The target is a TtsA-like protein containing a glycoside hydrolase family 108 domain: MAYFGDAFKKLSIKEGGYVNDKDDAGGETYRGISRKYNPTWQGWTMIDSYKKHYIVGSKEFKSKLDNDVQLQKLVWEKYKIDYWDVFELDDFNSQRVAEQLFDTNVNCGQVAAIKMAQRVLGLKETGRWNLDLLNKLIEIKD

The starting binder is a nanobody (VHH): DVQLQASGGGSVQAGGSLRLSCVASQNSSRIKSAGWYRQVPGSQRERVALIVKKNKSLAGSVEGRFTISRDNAKNSIYLQMNNLKPEDSAVYYCRARGGESYWGQGTQVTVSS

The two are predicted to dock like this:
Amino acid sequence: MAYFGDAFKKLSIKEGGYVNDKDDAGGETYRGISRKYNPTWQGWTMIDSYKKHYIVGSKEFKSKLDNDVQLQKLVWEKYKIDYWDVFELDDFNSQRVAEQLFDTNVNCGQVAAIKMAQRVLGLKETGRWNLDLLNKLIEIKD
Amino acid sequence: DVQLQASGGGSVQAGGSLRLSCVASQNSSRIKSAGWYRQVPGSQRERVALIVKKNKSLAGSVEGRFTISRDNAKNSIYLQMNNLKPEDSAVYYCRARGGESYWGQGTQVTVSS
């Protein structure tokens, strides 16, 4: 069984907090989660509440966000659902393989992660996910 | 906490159809991943169908015969099983994930020759 918490710790070391660069196409983001691509994410409701009481972008504003336990849980859940659960990584026998798929999915995209998995198994790199591929990946041991 | 109730199993002749239902008790908006598993006595549970967000996946042995779907308004996940074969006989379990993982109690499917 693979553990998301261990994979997320390794990933989140590299993620910044609140950013809203007006010159960046990504726009407003929190820990790598953009409002543009995630407009209904509940974390934005919490962040917007803080905007009523703190100067947006100030050190105090960023500190309040980073120390909000509920906001951090929402970030954790967002990454697990979008990048981990799509591959059923909890069920993997190899933590290393699960972490590689997760990291590649986050940094390079889902198709790249699928092709990497297919290459490890000596399969044609179609980039298409199915349960037969999943069942083969789960059986990999460290 | 989410409780899952699976139903719709039964006995059918080969070539027949069944529709399994899995109803979540509450908080279905947090459920992002759901699926169906099956188990024969003495064997491990095998994955039959998975739905993650909008993506649907099937085991190769049931591809073209089974369809998974989800109805968020009814907090329900369905498995439509067509052209059933004796090797499809098993107890079918639904599973849901949204941070935690939840299992239904299972429903028996028996396909006779």
């Amino acid at each position: 069984m693979a553990y998301f918490g261990d994979a997320f710790k390794k990933l989140s070391i590299k993620e910044g907090g609140y950013v809203n660069d007006k010159d960046d196409a990504g726009g407003e983001t929190y820990r790598g989660i953009s409002r543009k691509y995630n407009p209904t994410w509940q974390g934005w409701t919490m962040i917007d509440s803080y905007k009523k009481h703190y100067i947006v972008g100030s050190k105090e504003f960023k500190s309040k966000l980073d120390n909000d336990v509920q906001l951090q849980k929402l970030v954790w859940e967002k990454y697990k659902i979008d990048y981990w659960d799509v591959f059923e990584l909890d069920d993997f026998n190899s933590q290393r393989v699960a972490e590689q798929l997760f990291d590649t999915n986050v940094n390079c995209g889902q198709v790249a992660a699928i092709k990497m998995a297919q290459r490890v198994l000596g399969l044609k790199e179609t980039g298409r996910w199915n349960l037969d591929l999943l069942n083969k990946l789960i059986e990999i041991k460290d | 906490d989410v409780q899952l109730q699976a139903s719709g199993g039964g006995s059918v002749q080969a070539g027949g159809s069944l529709r399994l239902s899995c109803v979540a008790s509450q908080n279905s908006s947090r459920i992002k991943s759901a699926g169906w598993y099956r188990q024969v006595p003495g064997s491990q549970r095998e994955r039959v169908a998975l739905i993650v967000k909008k993506n649907k996946s099937l085991a190769g042995s049931v591809e073209g015969r089974f369809t998974i779907s989800r109805d968020n308004a009814k907090n329900s996940i369905y498995l439509q099983m067509n052209n059933l074969k004796p090797e499809d006989s098993a107890v079918y379990y639904c599973r849901a994930r949204g941070g935690e993982s939840y299992w239904g109690q299972g429903t028996q499917v028996t396909v006779s020759s």

The site comprises the target's helical residues I81, D82, D85, V86, D90, D91, L131, D132, L134, N135 and I138, with loop residues E88, W129 and N130. Residues are numbered sequentially along each chain, without an antibody scheme. All structures and binding changes here are computed predictions, not observations.

Each mutant is built on the template, the best binder so far. Initially this is the starting nanobody, which cannot be placed reliably on the target.

## Mutant 1

For L58->I/R95->Q, the predicted verdict is an impaired binder. The mutations shift a side-chain branch in CDR2 and remove a positive charge from CDR3. Losing that charge could be costly against an acidic site, but neither mutant nor template has a dependable pose in which to check this.

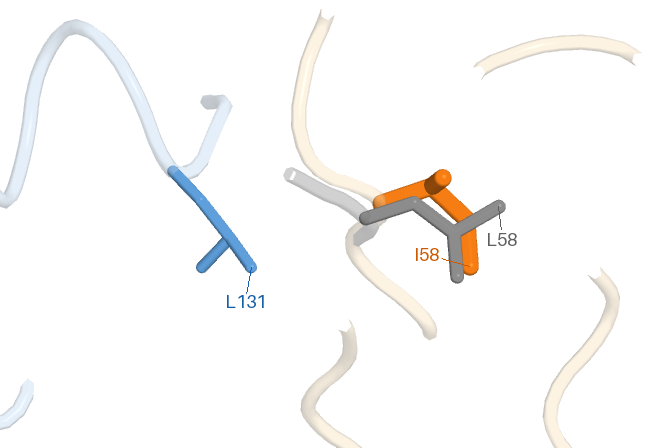
L58->I is shown with target L131, with the old side chain in gray, the new one in orange and the target in blue. The close-ups each come from a single predicted structure, whose polar contacts are dashed; the text goes by what most predictions agree on, which may be fewer bonds.

## Mutant 2

Following V52->I/L58->H/G99->V, the modelled complex shows impaired binding. CDR2 gains bulk at 52 and polarity at 58, while CDR3 loses a flexible glycine. The placement remains uncertain, so no contact accounts for the decline.

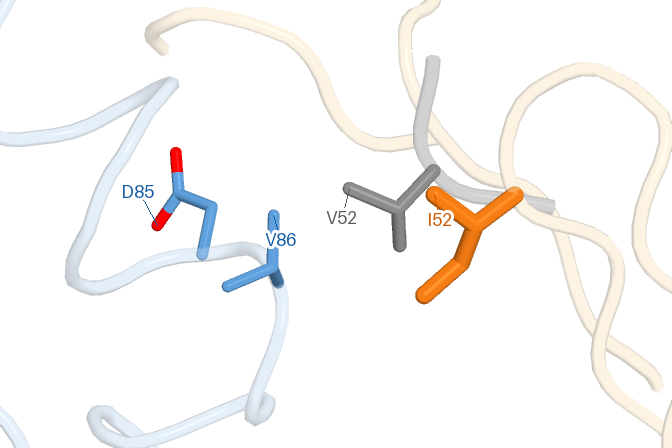
V52->I is shown with target D85 and V86.

## Mutant 3

Applied to the template, K32->I/A59->V/R97->Y is predicted to disfavor binding. Besides enlarging CDR2 position 59, it replaces basic residues in CDR1 and CDR3 with uncharged ones. Weaker attraction to the target's carboxylates is plausible, although no reliable pose supports that inference.

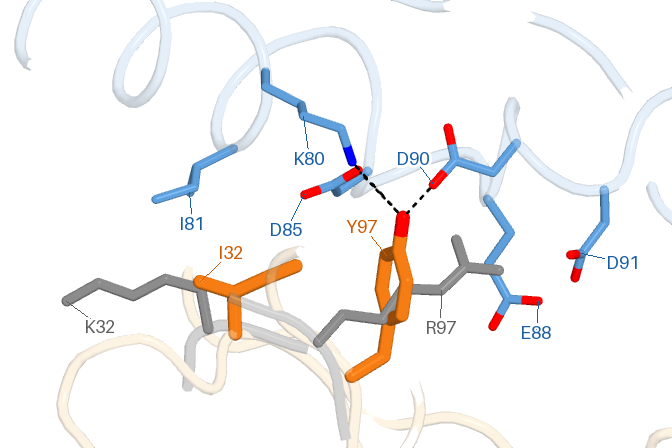
R97->Y and K32->I are shown with target K80, I81, D85, E88, D90 and D91.

## Mutant 4

If we introduce L50->S/L58->V, we expect roughly steady binding. Unlike the template, this mutant with smaller CDR2 side chains takes up a defined position. Its S50 hydrogen-bonds to target E88 and lies against L131, which its V58 just grazes. These contacts bring no clear advantage, and the template is retained.

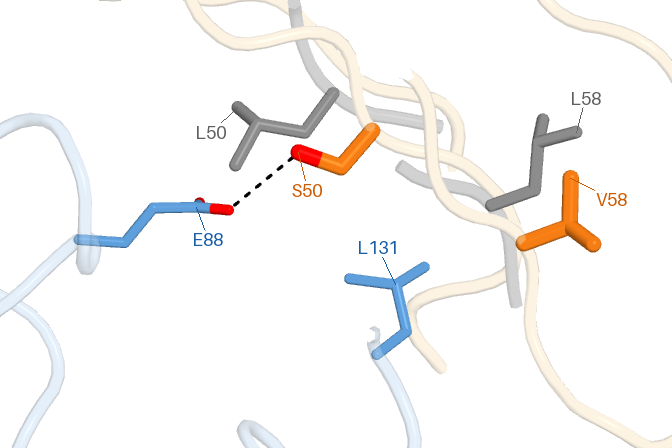
L50->S and L58->V are shown with target E88 and L131.

## Mutant 5

Predicted binding after L50->E/S57->D/A59->F is worse than that of the template. CDR2 acquires two carboxylates and an aromatic ring. The acids may be repelled by the target's own, but the pose is unresolved and their effect cannot be separated from that of the phenylalanine.

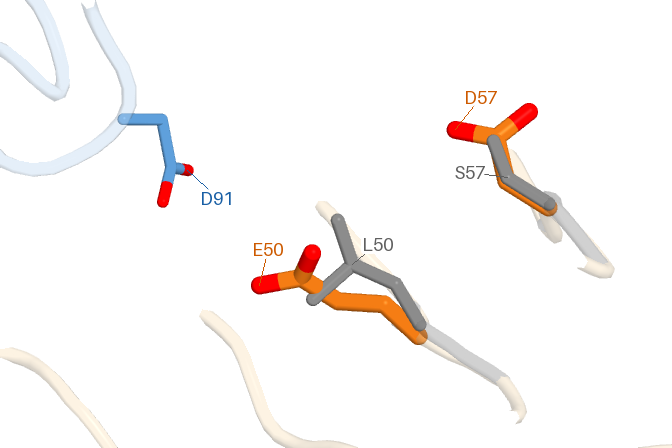
L50->E and S57->D are shown with target D91, with the old binder superimposed on the new pose.

## Mutant 6

The computed verdict on N55->D/G99->E is an impaired binder. Both mutations add negative charge, one in CDR2 and one in CDR3. No trustworthy interface emerges, though the result is again consistent with electrostatic repulsion.

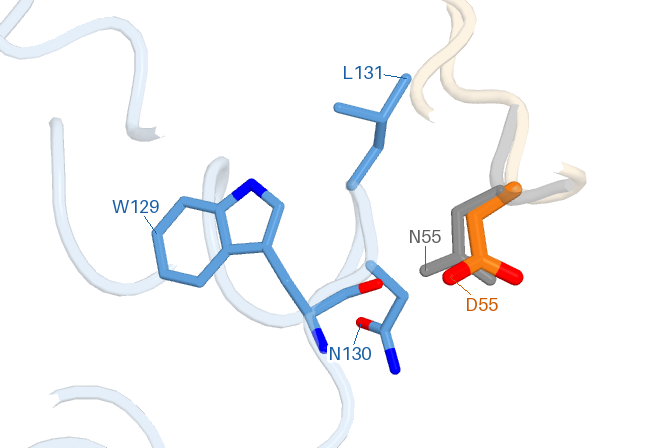
N55->D is shown with target W129, N130 and L131, with the old binder overlaid on the new pose.

## Mutant 7

Following L50->F/S57->D, the complex is predicted to bind less well. CDR2 now carries a rigid ring at 50 and an acid at 57, and still finds no settled position. D57 is shared with mutant 5, which also falls behind, but neither mutant tests it alone.

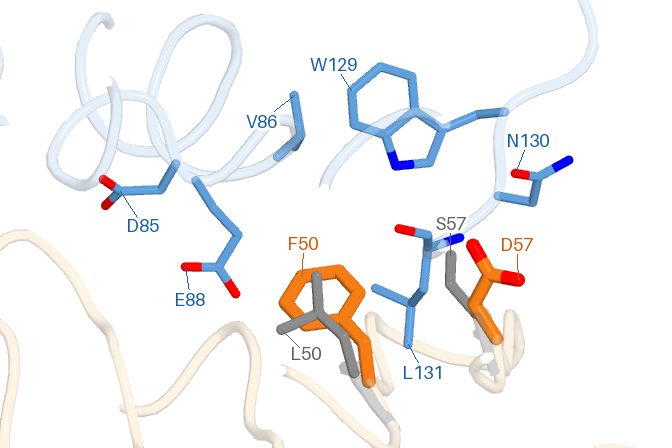
L50->F and S57->D are shown with target D85, V86, E88, W129, N130 and L131.

## Mutant 8

Applied to the template, S33->D/V52->S/G99->E disfavors binding in the model. CDR1 and CDR3 each gain an acid, and CDR2 loses a small hydrophobic group. There are no dependable contacts to interpret, but every mutant so far that adds an acid has fared worse.

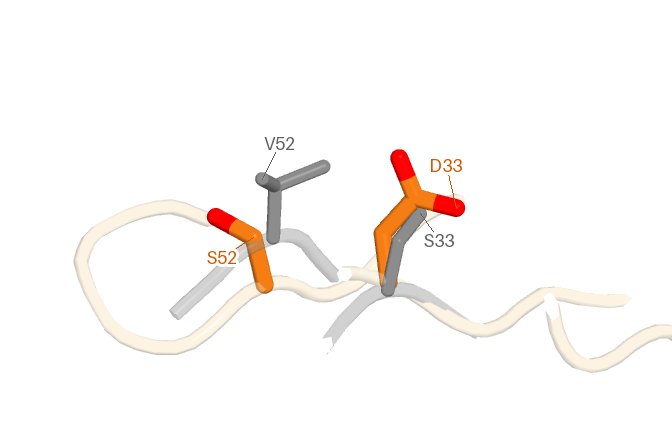
V52->S and S33->D are shown with the old binder superimposed on the new pose and no target residue close enough to draw.

## Mutant 9

If we introduce L58->Y/R95->K/R97->Q, the prediction is essentially steady binding. The mutant has a defined pose, which the template lacks. In its CDR3, K95 forms a salt bridge with target E88, while Q97 rests against D85 and hydrogen-bonds to D85 and D90. In CDR2, Y58 only brushes target L131. A cation and a neutral hydrogen-bond donor both suit these carboxylates, yet the mutant does not displace the template.

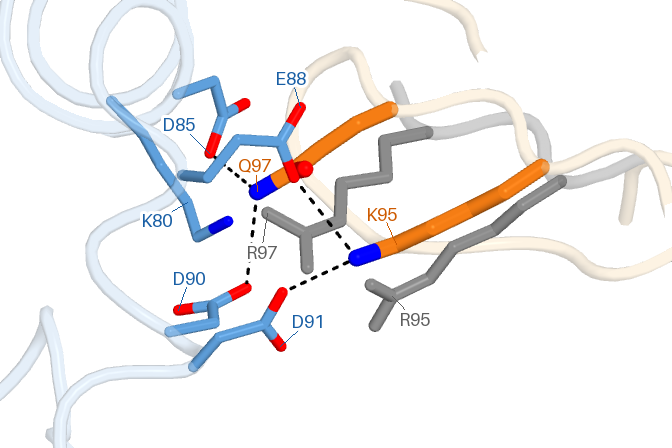
R97->Q and R95->K are shown with target K80, D85, E88, D90 and D91.

## Mutant 10

Modelled binding after R30->N/L50->Y/V52->Y is poorer than that of the template. CDR1 loses a positive charge, and two aliphatic CDR2 residues become large aromatics. Crowding is one possible cause, but the mutant cannot be positioned well enough to establish it.

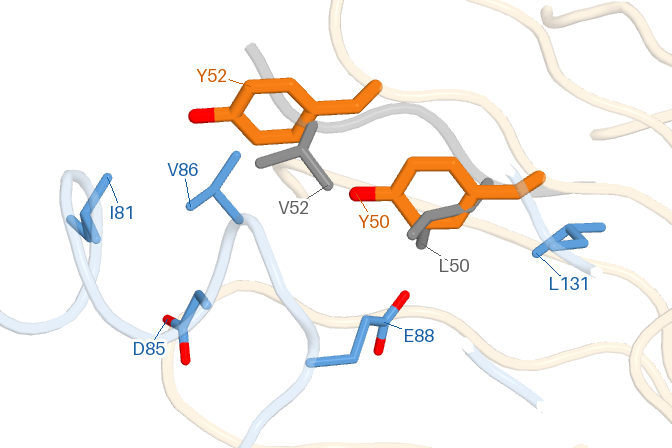
L50->Y and V52->Y are shown with target I81, D85, V86, E88 and L131.

## Mutant 11

For R30->S/R95->K/R97->N, the predicted verdict is a weaker binder. Arginines in CDR1 and CDR3 give way to short neutral residues at 30 and 97. Although K95 is present, as in mutant 9, no reliable pose forms, so that lysine is not sufficient to anchor the binder.

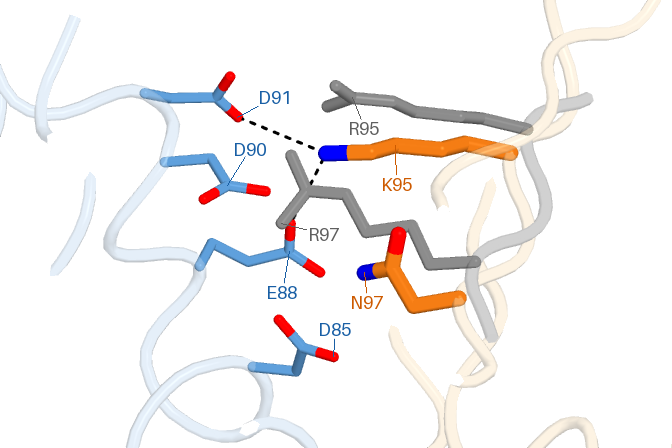
R97->N and R95->K are shown with target D85, E88, D90 and D91.

## Mutant 12

Following V52->A/K53->L, the complex shows about the same predicted binding. This CDR2 mutant does settle on the target: its L53 packs against target V86, F87, Q110 and W129, and its A52 lightly touches V86 and W129. Leucine suits that largely hydrophobic surface, but the gain may be offset by the lost charge or the smaller residue at 52. The template is unchanged.

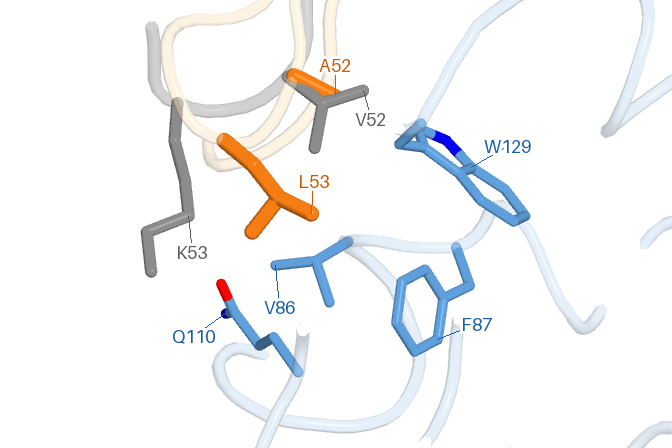
K53->L and V52->A are shown with target V86, F87, Q110 and W129, with the old binder overlaid on the new pose.

## Mutant 13

Applied to the template, R30->H/S57->L/A59->W is expected to disfavor binding. CDR1 loses an arginine, while CDR2 gains a leucine and a very bulky tryptophan. The added hydrophobic surface yields no credible pose, and the responsible mutation cannot be identified.

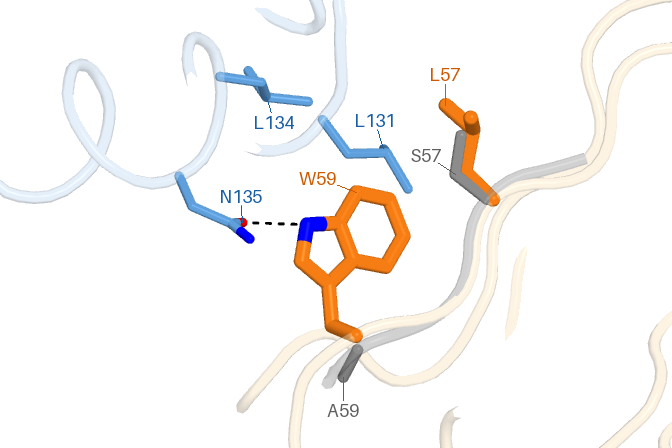
A59->W and S57->L are shown with target L131, L134 and N135, with the old binder superimposed on the new pose.

## Mutant 14

If we introduce R30->H/L58->T/R97->P, we expect looser binding. Arginines are lost from CDR1 and CDR3, CDR2 position 58 becomes polar, and proline constrains the CDR3 backbone. The placement stays uncertain, leaving reduced positive charge and altered loop shape as conjectures.

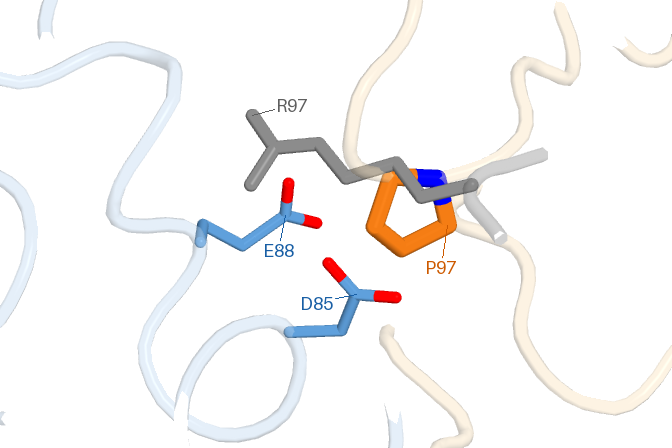
R97->P is shown with target D85 and E88, with the old binder overlaid on the new pose.

## Mutant 15

Predicted binding after K32->R/S57->M/L58->V is far better than that of the template, and a defined interface replaces the uncertain one. In the binder's CDR1, R32 lies against target I81 and D85. In CDR2, M57 packs along target W129, N130 and L131, while V58 makes only marginal contact with L131.

Arginine keeps the positive charge and offers a broad, flat group for packing, and flexible methionine can plausibly follow the surface from tryptophan to leucine. V58 brought no gain alongside S50 in mutant 4, but none of these mutations is tested alone. All three are carried forward as the new template.

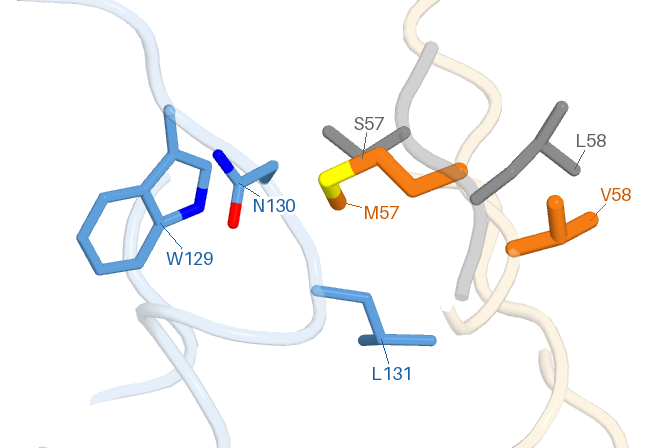
S57->M and L58->V are shown with target W129, N130 and L131.

## Mutant 16

The computed verdict on N55->I/M57->L/E100->G is an equivalent binder. In CDR2, L57 covers target W129, N130 and L131 just as M57 does, while I55 loses the faint contact of N55 with W129. CDR3 position 100 has no persistent target contact in either form. Leucine thus appears to serve at 57 in this background, although it accompanied a decline in mutant 13. The template keeps N55, M57 and E100.

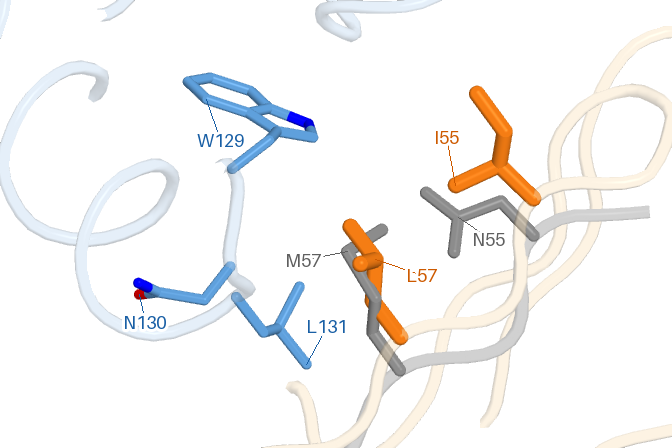
M57->L and N55->I are shown with target W129, N130 and L131.

## Mutant 17

Following G99->Y/S101->V, the modelled complex shows improved binding. Neither CDR3 position holds a lasting contact with the target, before or after mutation. Instead, the binder's framework R47 and CDR3 R95 each gain a salt bridge to target E88. The larger side chains may restrict the loop and help present these arginines, although the contacts do not show how. This mutant becomes the template.

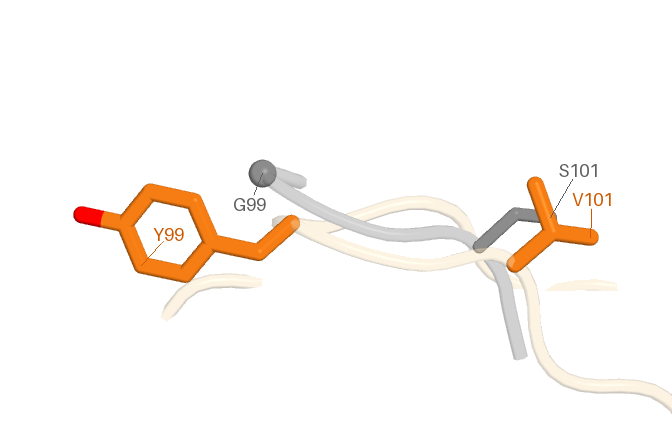
G99->Y and S101->V are shown with no target residue near enough to draw.

## Mutant 18

Applied to the template, S28->V/I31->M/K56->F is predicted to favor binding. Positions 28 and 31 in CDR1 and 56 in CDR2 make no sustained target contact with either set of side chains. Elsewhere in the binder, R32 gains a salt bridge to target D85, and V52 now packs against target V86. Binder R47 gives up its salt bridge to target E88 and gains a hydrogen bond to N135. The mutations probably act indirectly, by adjusting how the loops sit, and all three are kept.

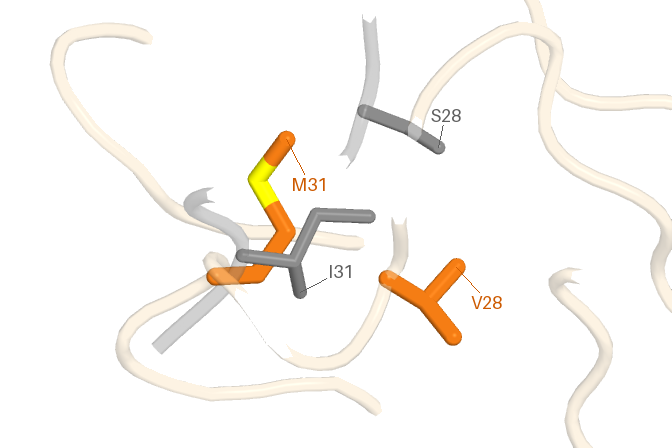
S28->V and I31->M are shown with the old binder superimposed on the new pose and no target residue within drawing range.

## The resulting binder

The best design is mutant 18, which carries S28->V/I31->M/K32->R/K56->F/S57->M/L58->V/G99->Y/S101->V. It has a confidently modelled interface and is predicted to bind far better than the starting nanobody.

Its sequence is: DVQLQASGGGSVQAGGSLRLSCVASQNVSRMRSAGWYRQVPGSQRERVALIVKKNFMVAGSVEGRFTISRDNAKNSIYLQMNNLKPEDSAVYYCRARGYEVYWGQGTQVTVSS

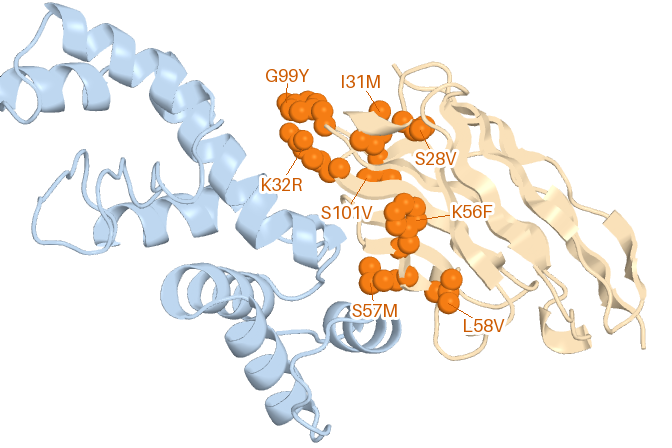
The whole complex is shown with the target in pale blue, the binder in pale orange and the side chains that differ from the start as orange spheres.

## What the target asks of a binder

The predictions favor long, basic side chains facing the target's carboxylates. Binder R32 pairs with target D85 and packs against I81, K53 pairs with D82, R95 with E88 and D91, and R97 with E88 and D90. Framework R47 bridges to target D91, hydrogen-bonds to N135 and lies against L131 and L134. Small residues complete the polar network: binder S33 hydrogen-bonds to target E88, and the backbone of binder G60 to target D132.

Alongside these charges, the predictions favor moderately sized hydrophobic residues in CDR2. Binder L50 packs against target E88 and L131, V52 against V86 and E88, and M57 against W129 and N130, where leucine also appears acceptable. Positions away from the interface deserve attention too, since the mutations at 99 and 101, and those at 28, 31 and 56, improve predicted binding as groups without steady contacts of their own.

The predictions argue against adding acids to the loops or placing aromatics at binder positions 50, 52 and 59. Replacing R30, R95 or R97 never brings a gain either. Because these mutations were all tested in combination, on a template without a reliable pose, they indicate tendencies rather than rules for single positions.